Side-chain substitutions in a nanobody directed at an acyl carrier protein

The target is an acyl carrier protein from Streptosporangiaceae, possibly one domain of a longer chain. Its site is a largely helical surface that mixes hydrophobic and charged side chains. The binder is a nanobody (VHH). All structures and binding outcomes described here come from computation, not from experiment.

Target sequence: MQKFTLDDLKRVVGKCLGASEAAELTEESADTPFEKLGLDSLARYEVVTVIQEELRLPIPDDDVDQMATARMVLDYVNGRLAGVAP

Starting nanobody sequence: EVQLVESGGGLVQAGESLRLSCAASGSISNFKILGWYRQPPGKQREGVAAILPGGTTLYAESVKGRFAISKANAKNTVYLQMNSLRPEDTAVYYCKVYIGNEFYWGQGTQVTVSS

Folding the sequences together gives this model.
């Protein structure tokens, strides 16, 4: 299985930050900037660091800077897992 | 199995400095994330600063330029230097680390900044 889902992202956010932060991520909020959900850039980097460790998938900091929403994280990670390089 | 003990909190006046320490029970050289969080009164816990793999440091926007995170591997200790403290920095400060696919938290140290 090579798909990283919203549920996977919620699990990582819950692990990093907690259940109330994970609850902010829904299909309805997937395009909402993390900052509007109370998830600042530090939280974003921490979440992406855990994703890198769990999936053994290096993600450059410049790419993390571009991922402002849950959908962007999901699209990025799934693109990498599928082997599609931009 | 990793124990973290924060110290260095207290009551200070606005504009003063404090240094928080977080002593770990084991070597911190293999930790993947080393960080500080805080919980202001009546608010949710929020991130303050972190050291990521490769040594990159990150800060919450509200503390950039005032706070500095560092570590001393030989002492198994993470530090948070807090300068130019403001009343809104009042919170319980927690040390948090990531190793072995697990996060570990300290018990917290109170910082109170009076105007």
């Amino acid at each position: 299985m090579q798909k990283f889902t919203l549920d996977d992202l919620k699990r990582v956010v819950g692990k990093c930050l907690g259940a109330s932060e994970a609850a902010e991520l829904t299909e309805e909020s997937a395009d909402t900037p993390f900052e509007k959900l109370g998830l600042d850039s530090l939280a974003r980097y921490e979440v992406v660091t855990v994703i890198q460790e769990e999936l053994r998938l290096p993600i450059p900091d410049d790419d993390v800077d571009q991922m402002a929403t849950a959908r962007m994280v999901l699209d990025y990670v799934n693109g990498r897992l599928a082997g599609v390089a931009p | 199995e990793v124990q973290l003990v924060e110290s260095g909190g207290g009551l200070v006046q606005a504009g003063e400095s404090l240094r928080l320490s977080c002593a770990a029970s084991g070597s911190i050289s293999n930790f993947k994330i080393l960080g500080w969080y805080r919980q202001p009164p009546g608010k949710q816990r929020e991130g303050v600063a972190a050291i990521l793999p490769g040594g990159t440091t990150l800060y919450a926007e509200s503390v950039k330029g005032r706070f500095a995170i560092s570590k001393a591997n030989a002492k198994n200790t993470v530090y948070l230097q807090m300068n130019s403290l403001r009343p809104e920095d009042t919170a319980v400060y927690y040390c948090k680390v990531y190793i072995g696919n697990e996060f570990y938290w300290g018990q917290g140290t109170q910082v109170t900044v009076s105007s």

Numbering is sequential along each chain, not by an antibody scheme. In the starting model, the binder's CDR1 loop lies against target Glu46, Thr49 and Glu53, CDR2 against Tyr45 and Thr49, and CDR3 against Lys15, Cys16, Glu46, Val50 and Glu53. All substitutions are in the binder. Each variant is built on and compared with the parent, the best design up to that point.

Computed against the starting design, p.Ile33Phe is positive for binding. In CDR1, Ile33 rests on target Glu46 and Thr49, whereas Phe33 also reaches Leu42 and Tyr45. Binder Tyr37 shifts from target Leu17 to Leu42, and binder Pro53 leaves Thr49. The broad ring probably covers this nonpolar patch more fully than a branched side chain can. This variant becomes the parent.

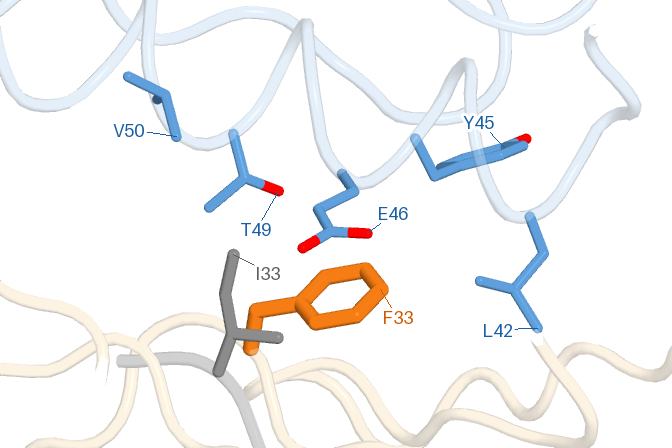
Close-up of p.Ile33Phe with the old side chain in gray, the new one in orange, and target Leu42, Tyr45, Glu46, Thr49 and Val50 in blue. Dashes in these pictures mark polar contacts in a single prediction; some don't hold up in repeat predictions, and the text doesn't count them.

Incorporating p.Lys32Ala is predicted to leave affinity about the same. Alanine at this CDR1 position touches target Glu53 just as lysine does, and binder Tyr98 gains a hydrogen bond to target Lys15. Lys32 forms no salt bridge with Glu53 in the model, which may be why its charge is dispensable. The parent is retained.

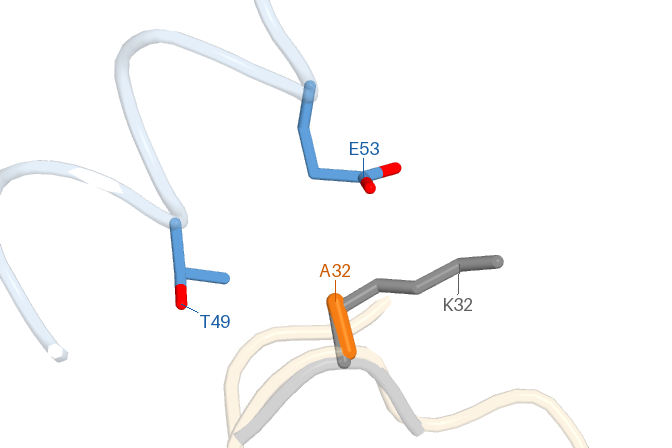
Close-up of p.Lys32Ala with target Thr49 and Glu53.

The p.Leu58Phe variant's predicted affinity probably stays level with the parent's. Either CDR2 side chain lies against target Tyr45. Small gains elsewhere, including binder Thr56 against target Asp61, come with the loss of Phe33 from Thr49 and of binder Phe103 from Glu46. The ring appears to add little to what leucine supplies, and it is not adopted.

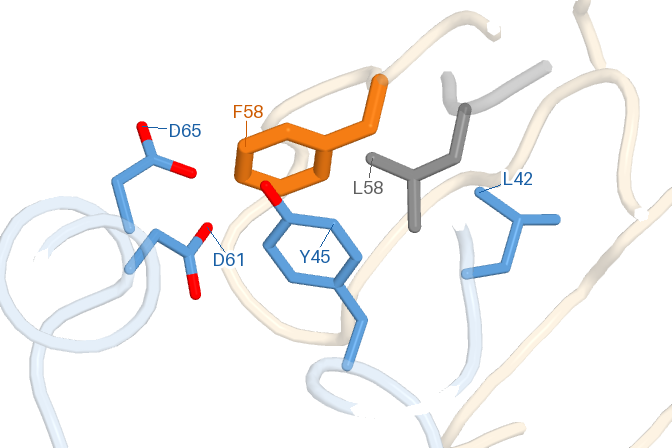
Close-up of p.Leu58Phe with target Leu42, Tyr45, Asp61 and Asp65.

The modelled outcome of p.Lys32Asn/p.Ala50Ile/p.Asn101Ser for engagement of the target is a loss. Asn32 only grazes target Glu53 and Thr49, while Ile50 in CDR2 keeps alanine's contact with Leu42. In CDR3, Ser101 retains the backbone hydrogen bond to Lys15 and adds a bond to Glu53. However, Phe33 loses Tyr45 and Thr49, so the new polar contact may not repay the disturbed packing. No one substitution can be singled out.

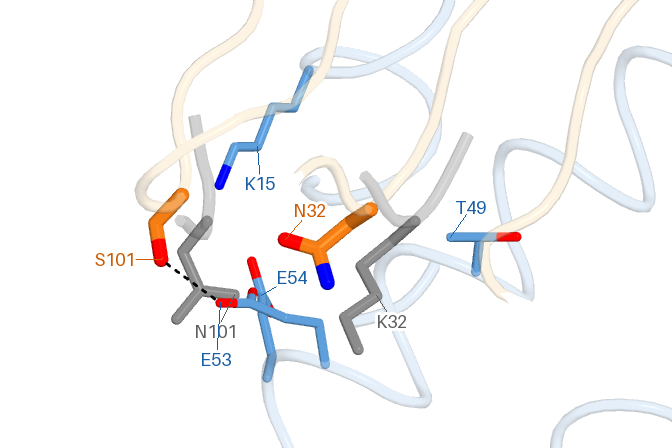
Close-up of p.Asn101Ser and p.Lys32Asn with target Lys15, Thr49, Glu53 and Glu54.

Computed against the parent, p.Thr56Leu is favorable for binding. Thr56 in CDR2 hydrogen-bonds to target Asp61. Leucine gives up that bond but lies against both Asp61 and Tyr45. Burying more of the tyrosine ring plausibly outweighs a hydrogen bond that water can replace. The new parent carries Phe33 and Leu56.

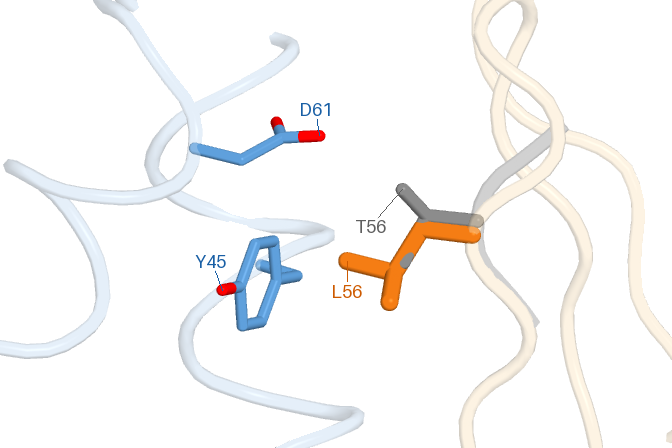
Close-up of p.Thr56Leu with target Tyr45 and Asp61.

Incorporating p.Lys32Arg/p.Tyr98Thr/p.Phe103Leu is expected to reduce affinity sharply. The variant has no reliable docked position, so its contacts cannot be read. In the parent, CDR3 Tyr98 covers target Val50 and Glu53, and Phe103 covers Lys15, Cys16, Glu46 and Val50. Removing both rings may strip this patch of its cover, although an effect of Arg32 cannot be excluded.

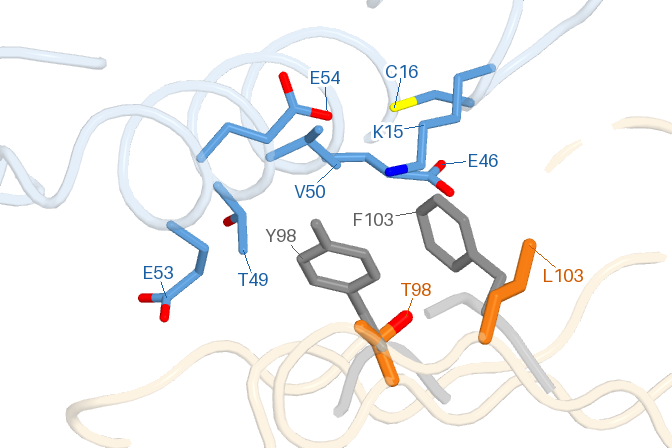
Close-up of p.Phe103Leu and p.Tyr98Thr, laid onto the parent's pose, with target Lys15, Cys16, Glu46, Val50 and Glu53.

The p.Lys32Gln/p.Leu56Ile/p.Tyr98Gln variant's predicted affinity probably sinks far below the parent's. Again, no dependable pose emerges. Flexible, polar glutamine seems a poor replacement for the Tyr98 ring over target Val50, and isoleucine, which branches nearer the backbone, may not meet Tyr45 as Leu56 does. Their effects cannot be separated from that of Gln32.

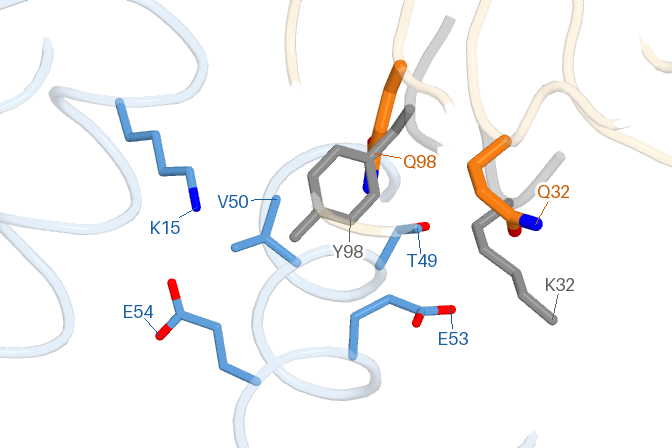
Close-up of p.Tyr98Gln and p.Lys32Gln with target Lys15, Thr49, Val50, Glu53 and Glu54.

The computed outcome of p.Phe33Asn for engagement of the target is a large loss. Asparagine touches and hydrogen-bonds to target Thr49, but gives up the ring's contacts with Leu42, Tyr45 and Glu46. Because this substitution stands alone, it suggests that nonpolar coverage at position 33 is worth much more than a local hydrogen bond.

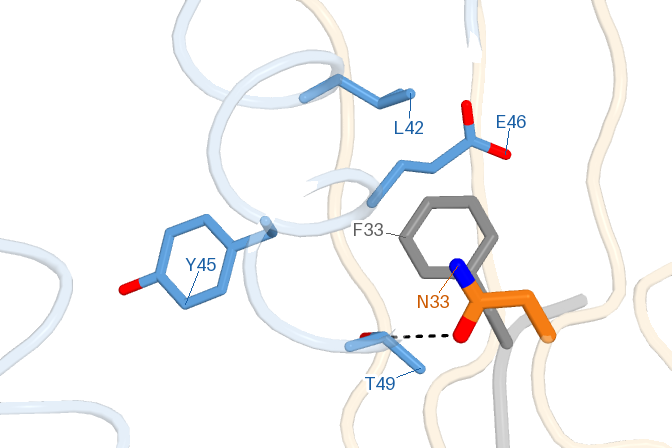
Close-up of p.Phe33Asn with target Leu42, Tyr45, Glu46 and Thr49.

Computed against the parent, p.Leu58Gly/p.Tyr98Phe/p.Phe103Leu is strongly negative for binding. Leu58 sits against target Leu42 and Tyr45 in this parent, whereas glycine scarcely reaches Leu42. Leu103 keeps Lys15 and Cys16 but loses Glu46 and Val50, and Phe33 also loses Leu42. Phe98 preserves the tyrosine's contacts and adds Thr49. Thinner packing on both sides of the interface is a likely explanation.

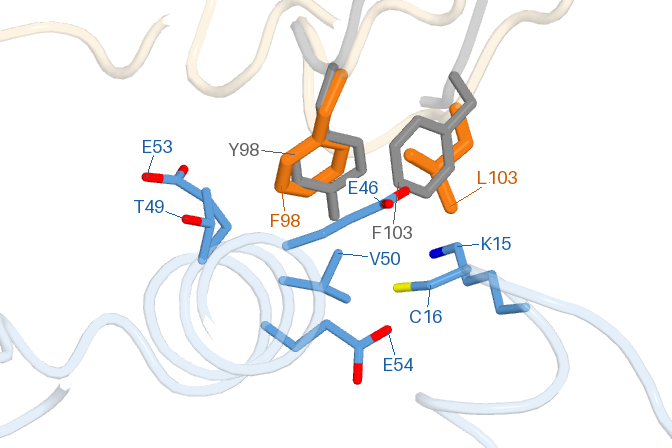
Close-up of p.Phe103Leu and p.Tyr98Phe with target Lys15, Cys16, Glu46, Thr49, Val50 and Glu53.

Incorporating p.Phe103Lys is predicted to reduce affinity. Lysine hydrogen-bonds to the backbone of target Lys15 but abandons the ring's packing there and on Cys16, Glu46 and Val50. Binder Tyr98 shifts from Glu53 to Glu46, binder Lys96 loses its bond to the Cys16 backbone, and Phe33 leaves Leu42. Despite the nearby acid, this position appears to need nonpolar bulk more than positive charge.

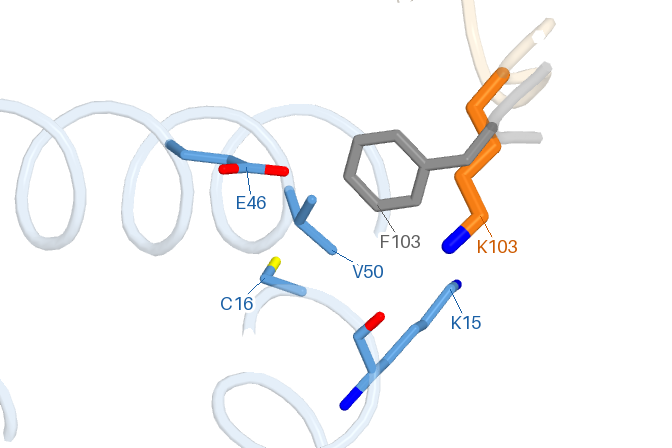
Close-up of p.Phe103Lys with target Lys15, Cys16, Glu46 and Val50.

The p.Phe33Val/p.Leu58Phe/p.Tyr98Val variant's modelled affinity probably falls well below the parent's, and its placement on the target is uncertain. Phe58 is tolerated alone on an earlier parent, so suspicion falls on the valines. They are probably too short to replace Phe33 over target Leu42 and Tyr45, or Tyr98 over Val50 and Glu53.

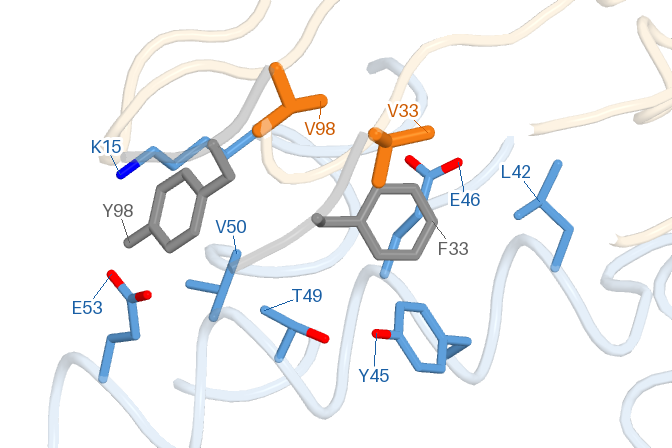
Close-up of p.Phe33Val and p.Tyr98Val with target Leu42, Tyr45, Glu46, Thr49, Val50 and Glu53.

The predicted outcome of p.Lys32Tyr/p.Phe33Leu/p.Tyr98Phe for target engagement is a large loss. Tyr32 adds a hydrogen bond to target Glu53, and Phe98 again adds Thr49 to its contacts. Leu33, however, retains only Glu46, while binder Ala50 leaves Leu42 and Phe103 leaves Glu46. The shrunken footprint at position 33 is a plausible cause, although losing the Tyr98 hydroxyl may also matter.

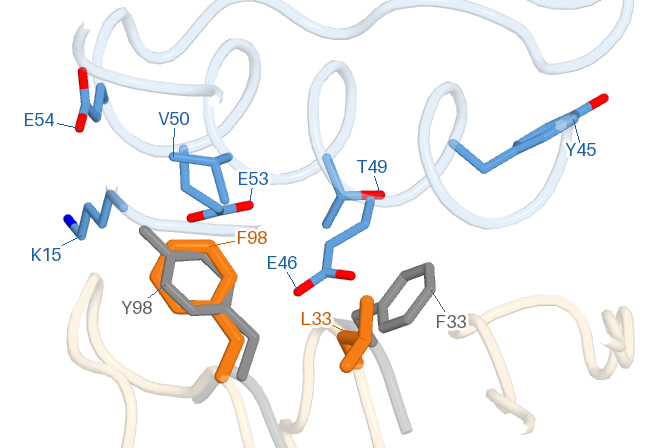
Close-up of p.Tyr98Phe and p.Phe33Leu with target Tyr45, Glu46, Thr49, Val50 and Glu53.

Computed against the parent, p.Lys32Ala/p.Phe33Ile/p.Asn101Leu is negative for binding. Ala32 keeps target Glu53. Where Asn101 only brushes the target in this parent, Leu101 lies against Glu53 and Glu54 and makes a backbone hydrogen bond to Lys15. Ile33 loses Leu42 and Tyr45, and binder Ala50, Leu56 and Phe103 lose Leu42, Asp61 and Glu46, respectively. These losses appear to outweigh any benefit at position 101.

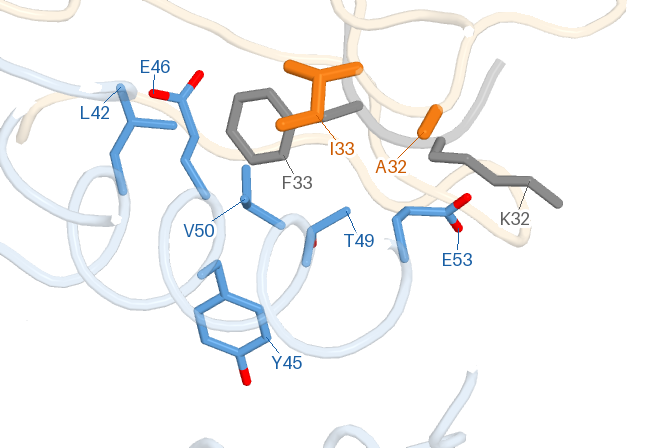
Close-up of p.Phe33Ile and p.Lys32Ala with target Leu42, Tyr45, Glu46, Thr49 and Glu53.

Incorporating p.Phe33Asn/p.Ala50Trp/p.Phe103Val is expected to reduce affinity greatly. No trustworthy pose is obtained. Asn33 is already costly alone, and valine removes the ring that spans target Cys16 and Val50. Tryptophan may also crowd Leu42, which the small Ala50 already touches, but this variant cannot establish that.

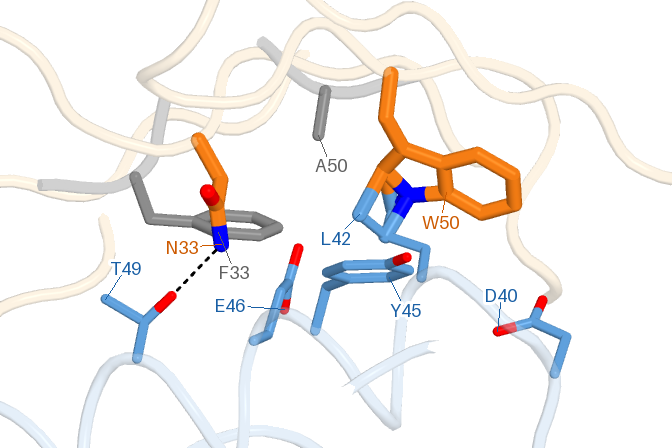
Close-up of p.Phe33Asn and p.Ala50Trp with target Asp40, Leu42, Tyr45, Glu46 and Thr49.

The p.Phe103Leu variant's computed affinity probably drops below the parent's. Leucine keeps target Lys15 but loses Cys16, Glu46 and Val50, and Phe33 again leaves Leu42. Hydrophobic character alone thus seems insufficient without the ring's breadth. The decline is smaller than in the earlier combinations containing Leu103, implying that their other substitutions contribute.

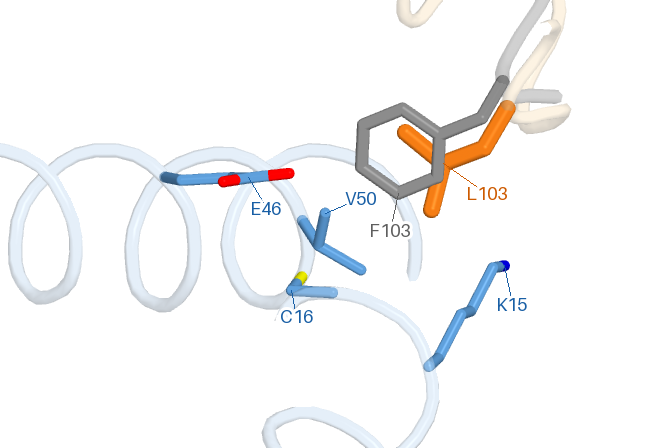
Close-up of p.Phe103Leu with target Lys15, Cys16, Glu46 and Val50.

The modelled outcome of p.Phe33Ile for engagement of the target is a loss. The reversion keeps target Glu46 and Thr49 but gives up Leu42 and Tyr45. Binder Tyr37 and Pro53 pick up Glu46 and Thr49, while Ala50, Leu56 and Phe103 shed the same contacts as in p.Lys32Ala/p.Phe33Ile/p.Asn101Leu. Ile33 alone could therefore account for that variant's decline, and the ring may help seat its neighbors.

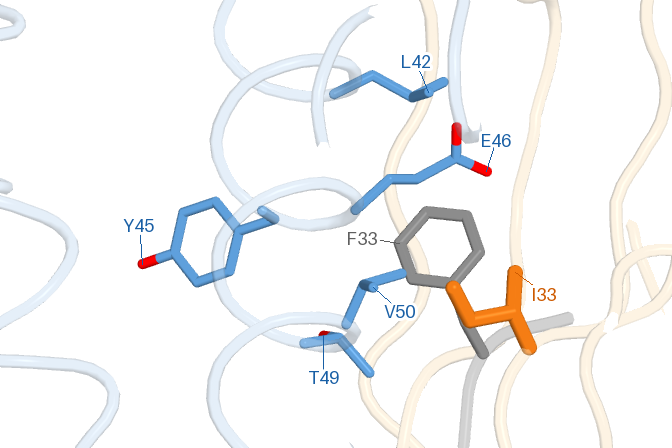
Close-up of p.Phe33Ile with target Leu42, Tyr45, Glu46, Thr49 and Val50.

Computed against the parent, p.Lys32Ala/p.Phe33Ile/p.Leu34Ala is strongly negative for binding. Ala32 keeps target Glu53, and Ile33 again loses Leu42 and Tyr45. Neither leucine nor alanine at CDR1 position 34 touches the target consistently, so the contacts do not explain why the decline exceeds that of Ile33 alone. Leu34 may support the loop from within the nanobody.

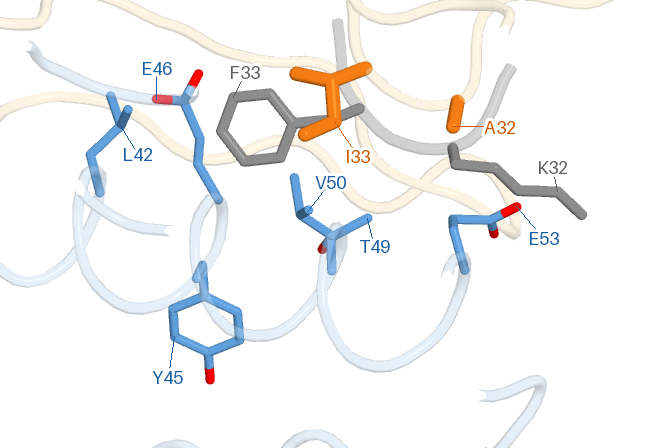
Close-up of p.Phe33Ile and p.Lys32Ala with target Leu42, Tyr45, Glu46, Thr49 and Glu53.

Incorporating p.Lys32Ala/p.Gly54Thr/p.Asn101Leu is predicted to boost affinity. Gly54 in CDR2 has no consistent target contact, whereas Thr54 hydrogen-bonds to Asp61, the partner given up by p.Thr56Leu. Leu101 replaces asparagine's glancing contact with packing on Glu53 and Glu54, presumably along their nonpolar stems, and Ala32 keeps Glu53. Either new interaction could underlie the gain, as neither is tested alone. All three substitutions pass into the new parent.

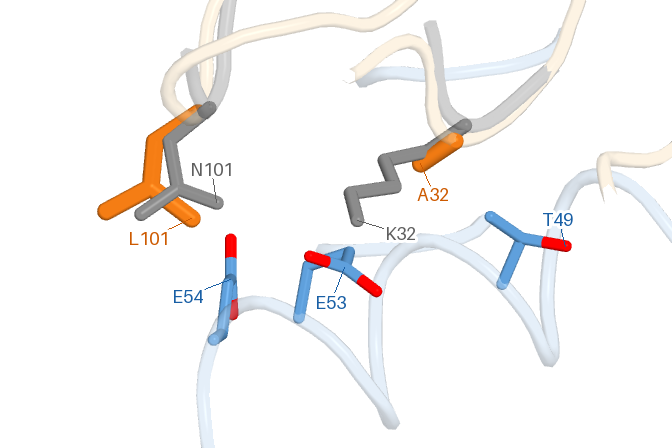
Close-up of p.Asn101Leu and p.Lys32Ala with target Thr49, Glu53 and Glu54.

The p.Phe33Leu/p.Thr54Phe/p.Leu56Asn variant's predicted affinity probably sinks far below the parent's. Leu33 loses target Leu42 and Tyr45, and Ala50 leaves Leu42. Phe54 forfeits the hydrogen bond to Asp61 and only skims Gln52 and the stretch from Pro58 to Asp61. Asn56 bonds to Asp61 but no longer covers Tyr45. Together, the changes appear to expose the hydrophobic patch, and the parent is retained.

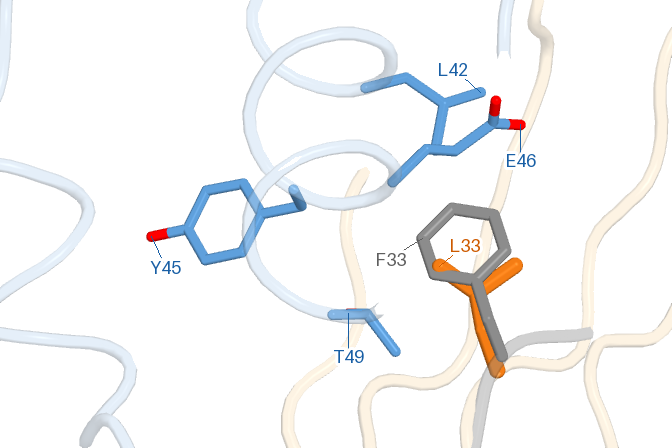
Close-up of p.Phe33Leu with target Leu42, Tyr45, Glu46 and Thr49.

The best design overall is p.Lys32Ala/p.Ile33Phe/p.Gly54Thr/p.Thr56Leu/p.Asn101Leu relative to the start. It is predicted to bind far better than the starting nanobody, and its interface is modelled with confidence.

Final nanobody sequence: EVQLVESGGGLVQAGESLRLSCAASGSISNFAFLGWYRQPPGKQREGVAAILPTGLTLYAESVKGRFAISKANAKNTVYLQMNSLRPEDTAVYYCKVYIGLEFYWGQGTQVTVSS

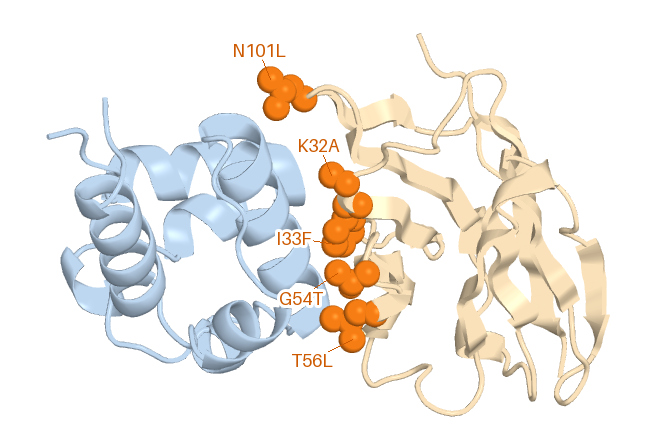
The final complex, with the target in pale blue, the binder in pale orange and the side chains that differ from the start as orange spheres.

The predictions favor broad nonpolar coverage of two patches on this target. Over target Leu42, Tyr45, Glu46 and Thr49, they favor phenylalanine at binder position 33, flanked by Ala50, Leu52, Leu56 and Leu58. Around target Cys16 and Val50, they favor Phe103 with Tyr98 beside it. The evidence is firmest for positions 33, 56 and 103, where single substitutions change the outcome. Every replacement of Tyr98 fares poorly, but always alongside other changes.

Polar contacts complete the modelled interface. Target Glu46 takes a salt bridge from binder Lys96 and a hydrogen bond from framework Tyr37, although neither position is varied. At the edges, the predictions favor the combination of a small hydrogen-bond donor at 54 for Asp61, leucine at 101 for Glu53 and Glu54, and alanine at 32, where no positive charge seems necessary. They disfavor shrinking the rings at 33 and 103 or trading hydrophobic packing for an isolated hydrogen bond, and, less certainly, trimming Leu58 or Leu34.